# An antibody Fv against the U-box domain of Arabidopsis U-box protein 46

The target was the U-box domain of putative U-box domain-containing protein 46 from Arabidopsis thaliana.

Target sequence: EVPKEFICTLSNTIMIEPVIIASGQTYEKRYITEWLKHERTCPKTKQVLSHRLWIPNHLISDLITQWCLVNKYD

Starting Fv, numbered sequentially along each chain (H: marks heavy-chain residues, L: light-chain residues, and target residues have no prefix): VH: QVQLQQSGAELAKPGASVNLSCKASGYTFTDHSMHWVKQRPGQGLEWIGYIDPDDGETSYNQQFKDKATLTADKSSSTAYMQLSRLTYEDSSVYYCAREHFSLEEPVLYLDVWGTGTTVTVSS VL: DVLMTQIPLSLPVSLGDQASISCRSSQNLQGYGASNFIEWYLQKPGQSPKLLIYKASNRFSGVPDRFSGSGSGTDFTLKISRVEAEDLGVYYCFQSLGRTYTFGSGTKLEIK

A model of the two together, with the target as the first chain:
């Protein structure tokens, strides 16, 4: 069973490129960057974000990669 | 009115390169990724790749990775696809298609298509 | 890469008939909600493709209600309840999960 923290709540898919936004929440990059072109709010918390920048979540990315290899998931 | 205007027909020799353009109007160019699709005469559609004009990010079908190069010019609202080292198999109609992101039900789909550019590779 | 197989390749019909087109994916296209990442496009003769159905079952704006999509996971169906002349052309399913995408082989709907 896939850990819930590996699933993007915006796309409902396992993340390929997890990124952190100003709210501290992690999303699939492709979906959150499209969301932020039109909205200033975090999809989960609904709070207005101080900026629309994102950074890679390397920890979650590494954990997902490791989990998929161990469980032969893809 | 949202429109994608594609460049005119190209006639090229094997081994040459061509640069196809797709000019967008009626919407904010950087808000939507642009996809490119190939269709050989009498054949089906093949997805080539996309470019996000906001940051230049691209993704390619592996079969086209060494064939097609996608770029975008924000100042002219134009997406480009360069096809290199042309062969007879590159003779096709090439479409650009706008990607739409739906906020109410997050999903990505191709909602507006260009009219296509015919490329003919002939000696 | 995800392979999208369409059946049939050609579907001859009479006007007014019901038509059914199948698409099978080599991978599960259902996310961790109810959504399935598959679209249907129609390319009428001499025209660019146009979107009909997104996320397996949602009709795009302006698409008549005689078009319906269904299925989940790996098996999907497009149905036309009463074929009209403007429905003739080639139908393509399209896999939209992840960051690389795939069209099906196409199904030509034509008058027999």
């Amino acid at each position: 069973e896939v850990p819930k923290e590996f699933i993007c709540t915006l796309s409902n898919t396992i993340m390929i490129e997890p990124v952190i936004i100003a709210s501290g929440q992690t999303y699939e990059k492709r979906y959150i960057t499209e969301w932020l072109k039109h909205e200033r709010t975090c999809p989960k918390t609904k709070q207005v974000l101080s900026h629309r920048l994102w950074i890679p979540n390397h920890l979650i990315s590494d954990l997902i990669t490791q989990w998929c290899l161990v469980n032969k998931y893809d | 009115q949202v429109q994608l205007q594609q460049s005119g027909a190209e006639l090229a020799k094997p081994g040459a390169s061509v640069n196809l353009s797709c000019k967008a109007s009626g919407y904010t160019f950087t808000d939507h990724s642009m996809h490119w699709v190939k269709q050989r005469p009498g054949q089906g559609l093949e997805w080539i790749g996309y470019i996000d004009p906001d940051d230049g990010e691209t993704s390619y079908n592996q079969q086209f990775k060494d064939k097609a190069t996608l770029t975008a010019d924000k100042s002219s609202s134009t997406a480009y696809m360069q096809l290199s080292r042309l062969t007879y198999e590159d003779s096709s109609v090439y479409y650009c298609a706008r990607e739409h992101f739906s906020l109410e039900e997050p999903v990505l789909y191709l909602d507006v298509w260009g009219t296509g550019t015919t490329v003919t590779v002939s000696s | 890469d995800v392979l999208m197989t369409q059946i049939p390749l050609s579907l001859p019909v009479s006007l007014g008939d019901q038509a059914s087109i199948s698409c099978r994916s080599s991978q599960n296209l259902q996310g961790y909600g109810a959504s399935n990442f598959i679209e249907w496009y129609l390319q009428k003769p001499g025209q660019s493709p146009k979107l009909l159905i997104y996320k397996a079952s949602n009709r795009f704006s302006g698409v008549p209600d005689r078009f319906s999509g269904s299925g989940s996971g790996t098996d999907f169906t497009l149905k036309i309840s009463r074929v009209e002349a403007e429905d003739l052309g080639v139908y393509y399913c399209f896999q939209s999960l992840g960051r690389t995408y795939t069209f099906g082989s196409g199904t030509k709907l034509e008058i027999k």

Nothing was measured at the bench; all structures and outcomes here are computed predictions.

## The helix from Lys29 to Tyr31

The first candidate changed H:glutamate 57 to tyrosine. In CDR-H2, the glutamate formed a salt bridge with Lys29 but lay near the like charge of Glu17. All told, the variant was predicted to bind far more weakly. It had no reliable pose, which suggested that the salt bridge was worth more than any relief from repulsion.

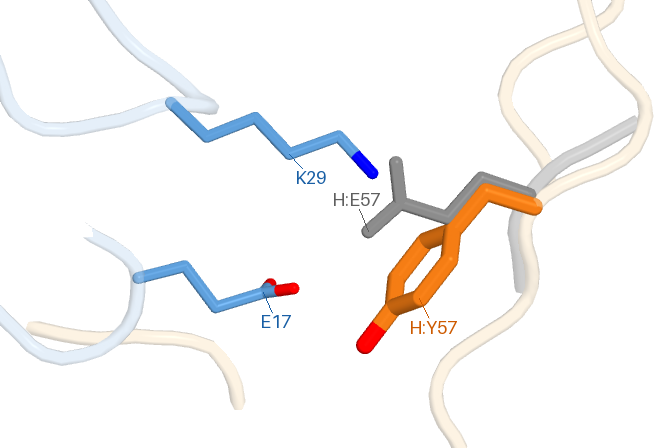
H:glutamate 57 to tyrosine, overlaid on the parent pose, with the old side chain gray, the new one orange and target residues Glu17 and Lys29 blue. Here and below, any dashes link polar atoms that lie close in one sampled model; the discussion ignores those that don't recur across predictions.

The next candidate combined H:histidine 35 to asparagine with H:leucine 108 to tyrosine. The histidine, in CDR-H1, grazed Arg30, while the leucine, in CDR-H3, rested against Arg30 and Tyr31. With both mutations, the complex was expected to be much less stable. The Fv could not be placed with confidence. The larger ring may have crowded the helix, but the two effects could not be separated.

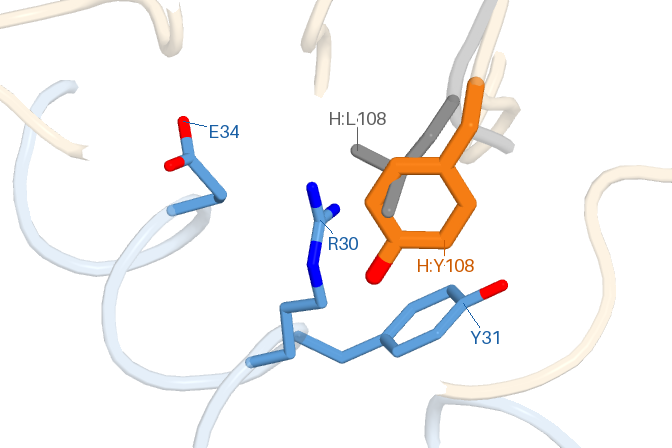
H:leucine 108 to tyrosine, overlaid on the parent pose beside Arg30, Tyr31 and Glu34.

## The loop from Leu10 to Thr13

H:proline 106 to leucine was paired with L:leucine 97 to histidine. The CDR-H3 proline lay against Leu10 and Tyr31, and the CDR-L3 leucine against Thr13. This candidate underperformed the parent sequence in predicted binding. L:His97 kept the Thr13 contact and hydrogen-bonded to the Ser11 backbone, but H:Leu106 found no consistent partner. The pose shifted, adding a salt bridge from H:Asp55 to Lys29 while CDR-H1 lost contact with Lys37 and His38. The rigid proline may have held its loop in place, though neither mutation was tested alone.

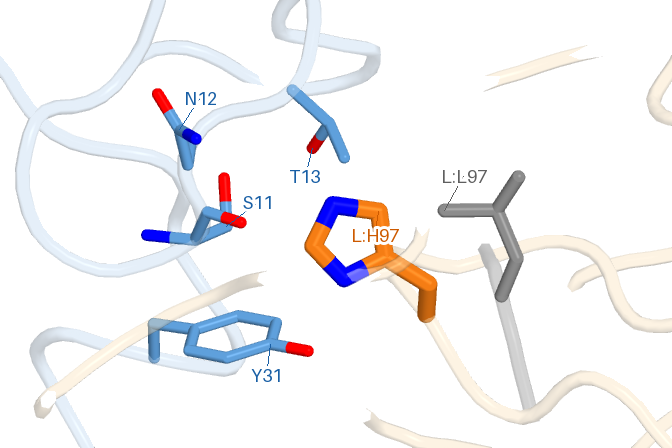
L:leucine 97 to histidine, with Ser11, Asn12, Thr13 and Tyr31.

In CDR-L1, L:glycine 31 to threonine altered a residue that only brushed Asn12 and Thr13. Checked in silico, it looked like a severe downgrade. No dependable arrangement emerged. The loop may have needed glycine's small size or its freedom to adopt unusual backbone angles.

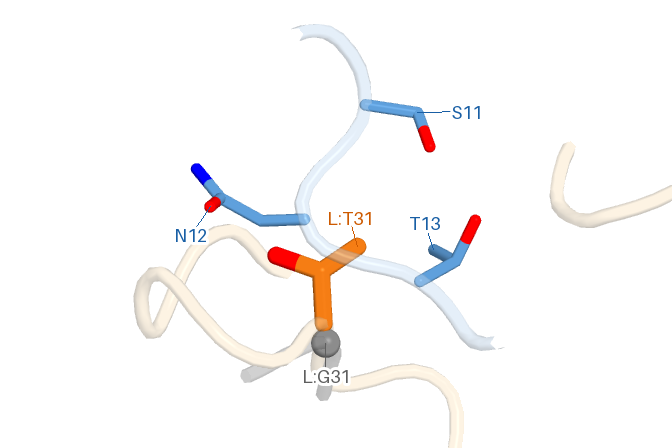
L:glycine 31 to threonine, overlaid on the parent pose beside Ser11, Asn12 and Thr13.

## The helix face of Arg30, Glu34 and Lys37

Another candidate joined H:glutamate 99 to leucine, in CDR-H3, with L:tyrosine 101 to glutamine, in CDR-L3. The glutamate formed a salt bridge with Arg30 but sat close to Glu34, and the tyrosine hydrogen-bonded to Arg30. For this binder, the pair was predicted to help binding, and the candidate became the parent sequence.

H:Leu99 and H:Leu108 now lay against Glu34, which gained a hydrogen bond from H:Ser33. Arg30 lost H:Tyr50 and only just reached L:Gln101, but gained a hydrogen bond to the L:Ser96 backbone. H:Thr30 lost its backbone bond to Lys37. Removing an acid from beside Glu34 plausibly outweighed these losses, although the credit belonged to the pair.

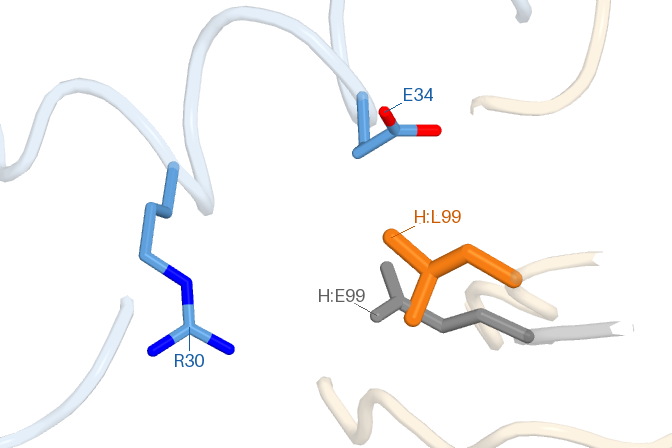
H:glutamate 99 to leucine, with Arg30 and Glu34.

L:glutamine 101 to arginine then changed the residue at the fringe of Arg30. All told, this variant bound far more weakly in the prediction. Its placement was uncertain, and repulsion between two arginines was a likely cause.

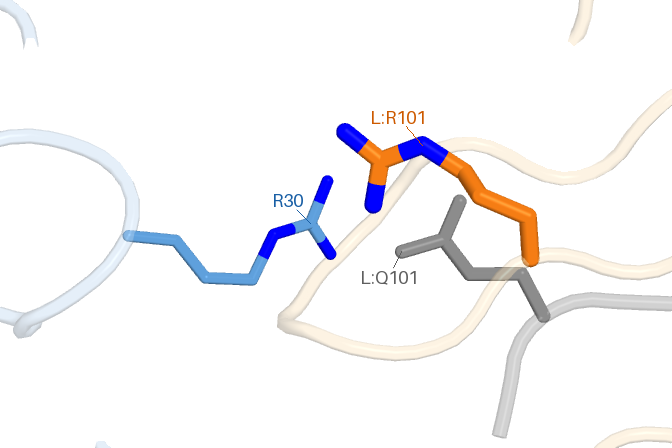
L:glutamine 101 to arginine, overlaid on the parent pose beside Arg30.

H:threonine 30 to tyrosine enlarged a CDR-H1 residue that now merely skimmed Lys37. With this mutation, the complex was expected to be about as stable as before, and the parent sequence was kept. The tyrosine also skimmed Lys37, apparently too peripheral to matter. Elsewhere, L:Arg99 gained a hydrogen bond to the Ile16 backbone without evident benefit.

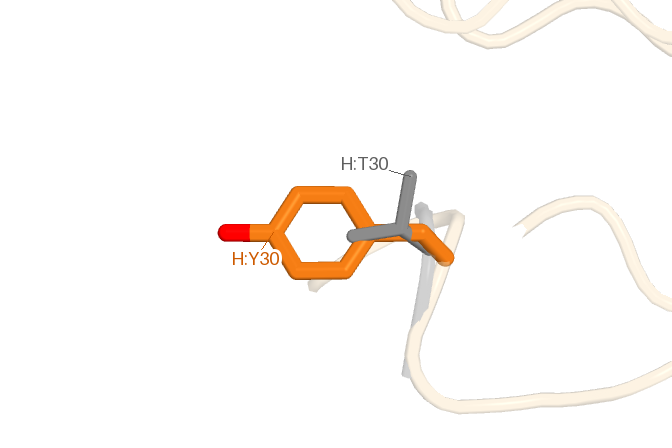
H:threonine 30 to tyrosine, with no target residue near enough to draw.

H:leucine 108 to phenylalanine replaced the side chain nestled against Arg30, Tyr31 and Glu34. The resulting Fv fell far short of the parent sequence in modelled binding. No trustworthy pose was found. Since both residues are hydrophobic, the site probably selected for size and shape.

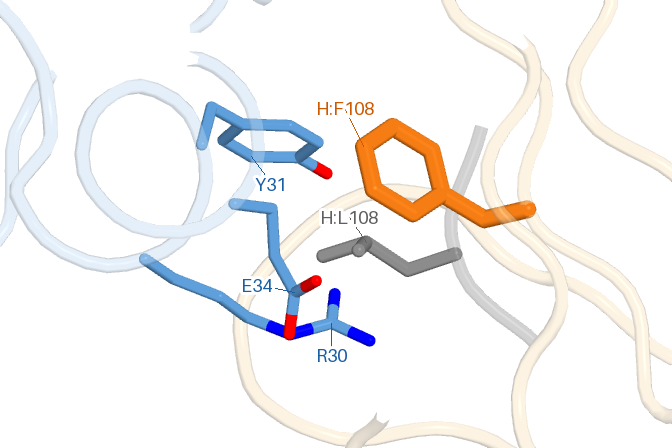
H:leucine 108 to phenylalanine, with Arg30, Tyr31 and Glu34.

H:aspartate 52 to glutamate came with L:glycine 31 to aspartate. The CDR-H2 aspartate formed a salt bridge with Lys37 near the like charge of Glu34, and the glycine bordered Asn12 and Thr13. Computationally, this looked like a large step down. H:Glu52 kept both charge interactions and L:Asp31 leaned on Thr13, but Glu34 lost its contacts with H:Ser33 and H:Leu108. Either the longer acid or the loss of glycine could have disturbed the fit; the latter would agree with the earlier threonine result.

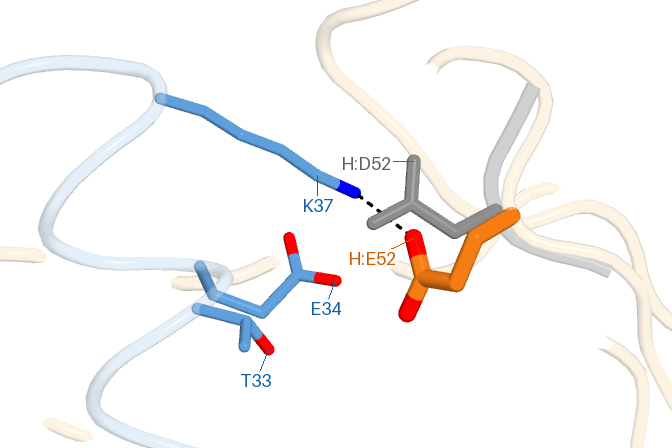
H:aspartate 52 to glutamate, with Thr33, Glu34 and Lys37.

H:leucine 108 to tryptophan was combined with L:glycine 33 to aspartate. The leucine sat on the helix face, while the CDR-L1 glycine scarcely reached Asn12. Together they were predicted to hinder binding severely. The complex had no well-defined geometry. As with phenylalanine, a bulky ring probably fitted poorly, although the aspartate could have contributed.

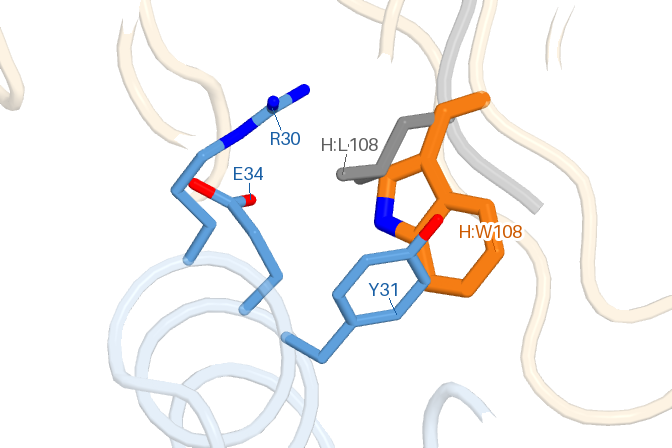
H:leucine 108 to tryptophan, overlaid on the parent pose beside Arg30, Tyr31 and Glu34.

## The CDR3 loops and their neighbours

Within CDR-H3, H:serine 102 to aspartate accompanied H:proline 106 to phenylalanine. The serine had no lasting target contact, and the proline rested on Leu10. All told, the variant was computed to bind much more weakly. There was no reliable pose to interpret, but both proline replacements had now fared poorly, consistent with a role in loop shape that neither candidate isolated.

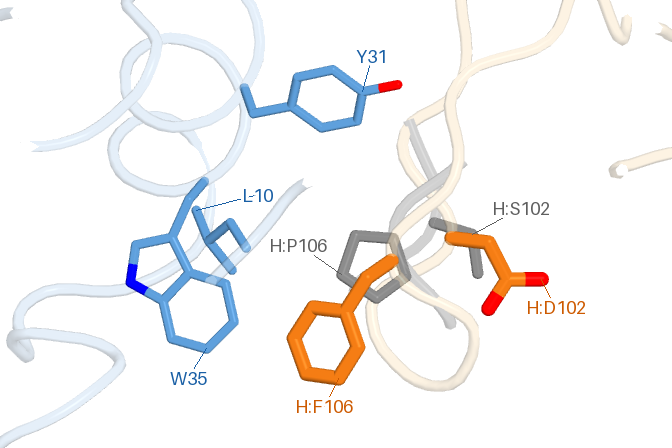
H:proline 106 to phenylalanine and H:serine 102 to aspartate, with Leu10, Tyr31 and Trp35.

L:arginine 99 to phenylalanine changed a CDR-L3 residue lying against Ile16. With the ring in place, the modelled complex was about as stable as before, and the mutation was not retained. Phenylalanine contacted Ile16 and Glu17, so it may simply have stood in for the arginine's aliphatic stem.

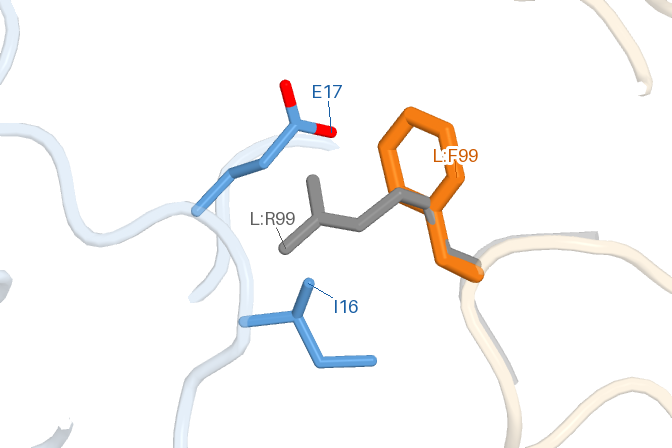
L:arginine 99 to phenylalanine, with Ile16 and Glu17.

L:glycine 33 to leucine was tried with L:glycine 98 to serine. The first glycine grazed Asn12, and the second Ile16 and Arg30. This candidate roughly matched the parent sequence in predicted binding and was set aside. L:Leu33 settled against Asn12, L:Ser98 remained marginal, and L:Arg99 gained a salt bridge with Glu17. The contacts did not explain the lack of benefit.

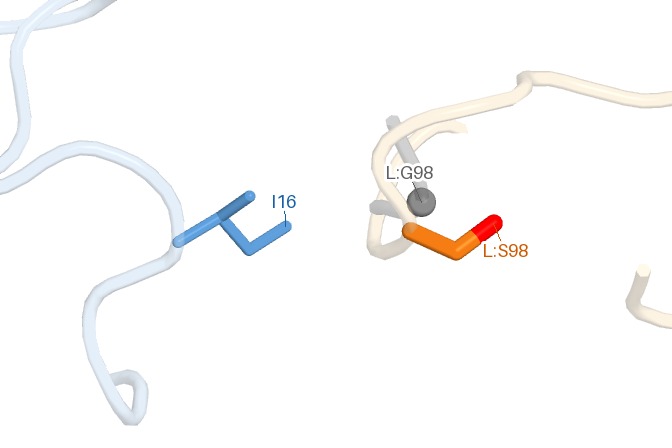
L:glycine 98 to serine, with Ile16.

H:leucine 99 to serine and H:leucine 108 to glutamine made two CDR-H3 residues polar. Both leucines touched Glu34, and H:Leu108 also met Arg30 and Tyr31. In silico, the pair looked like a major downgrade. No convincing binding mode remained, perhaps because the helix needed nonpolar cover for its tyrosine ring and the stems of its charged residues.

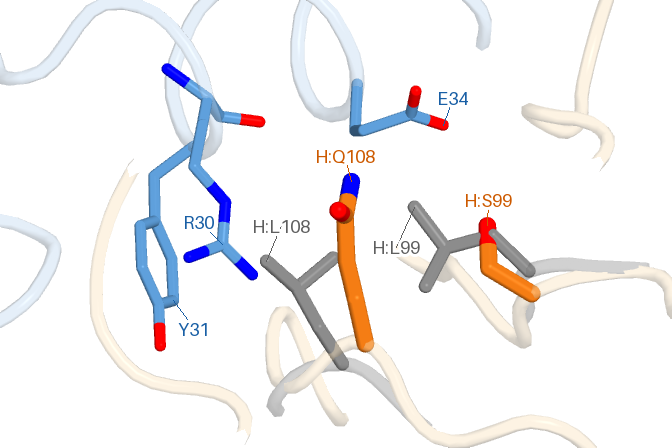
H:leucine 108 to glutamine and H:leucine 99 to serine, overlaid on the parent pose beside Arg30, Tyr31 and Glu34.

H:leucine 108 to isoleucine moved a methyl branch in the side chain facing Arg30, Tyr31 and Glu34. For this binder, the mutation hindered predicted binding. Isoleucine kept only Tyr31, which H:Phe101 now also touched. With volume and hydrophobicity essentially unchanged, leucine's particular shape appeared to matter.

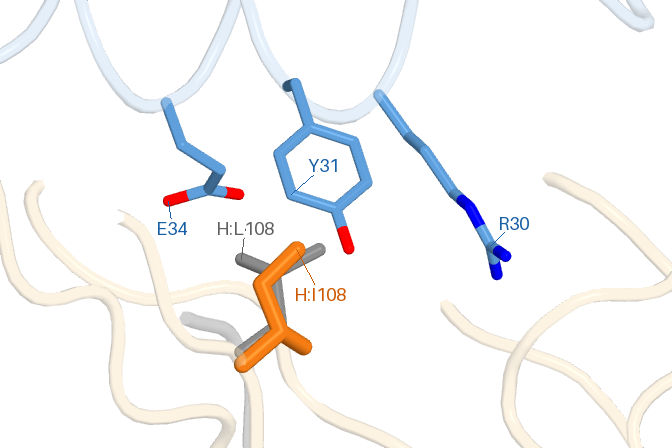
H:leucine 108 to isoleucine, with Arg30, Tyr31 and Glu34.

## The CDR1 loops at Asp74 and His38

L:glutamine 27 to threonine shortened a CDR-L1 residue in glancing contact with the terminal Asp74. All told, the variant was predicted to bind about as well, and the parent sequence stood. The threonine's contact was equally faint, suggesting that this position contributed little.

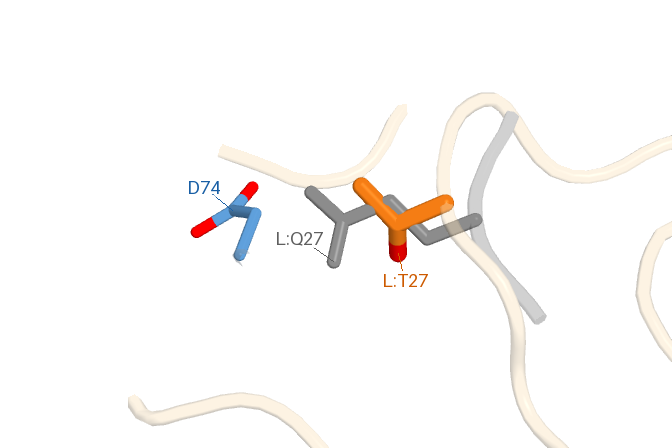
L:glutamine 27 to threonine, with Asp74.

H:aspartate 31 to glutamine altered a CDR-H1 residue resting against His38. With this mutation, the complex was expected to be more stable, and it was carried forward. H:Gln31 lay against Lys37 and His38, hydrogen-bonded to the Lys37 backbone, and used its own backbone to bond with His38. The longer, neutral amide probably suited the end of the helix, where carbonyls tend to be exposed. Elsewhere, H:Asp52 fitted against Lys37, clear of Glu34, and L:Arg99 paired with Glu17, while L:Tyr32 lost Val2 and Ile14.

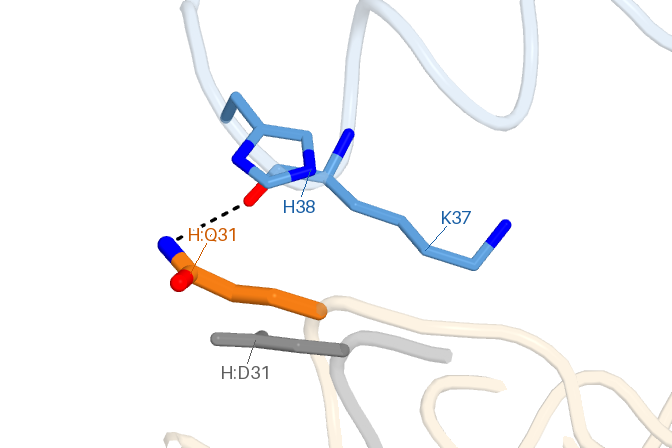
H:aspartate 31 to glutamine, with Lys37 and His38.

## The whole interface

The best design carried H:aspartate 31 to glutamine, H:glutamate 99 to leucine and L:tyrosine 101 to glutamine. It was predicted to bind far better than the starting Fv, through a confidently modelled interface.

Final sequence: VH: QVQLQQSGAELAKPGASVNLSCKASGYTFTQHSMHWVKQRPGQGLEWIGYIDPDDGETSYNQQFKDKATLTADKSSSTAYMQLSRLTYEDSSVYYCARLHFSLEEPVLYLDVWGTGTTVTVSS VL: DVLMTQIPLSLPVSLGDQASISCRSSQNLQGYGASNFIEWYLQKPGQSPKLLIYKASNRFSGVPDRFSGSGSGTDFTLKISRVEAEDLGVYYCFQSLGRTQTFGSGTKLEIK

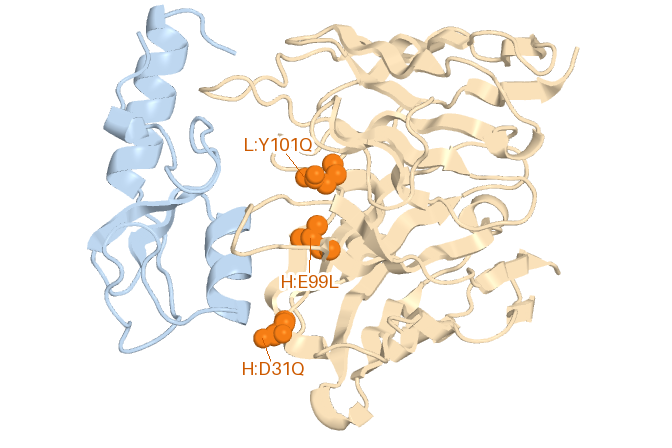
The final complex, with the target pale blue, the binder pale orange and the side chains that differ from the start as orange spheres.

The predictions favored closely fitted nonpolar side chains against the target's helix, despite its charges. Leucine was preferred at H:108, and H:Leu99 was favored together with L:Gln101, which hydrogen-bonded to Arg30 in the final model. H:Phe101 and H:Leu103 covered Trp35, and L:Tyr32, L:Phe37 and L:Leu97 held the loop at Asn12 and Thr13, although none of these was tested alone.

Around this core, the predictions favored polar partners: a hydrogen-bonding amide at H:31, H:Ser33 beside Glu34, and the acids H:Glu57 and H:Asp52 opposite Lys29 and Lys37. They also favored keeping L:Gly31 and, less certainly, H:Pro106. They argued against aromatic or beta-branched residues at H:108, polar replacement of both central leucines, and a positive charge at L:101 beside Arg30. Extra bulk at H:30, L:33 or L:98 brought no predicted gain.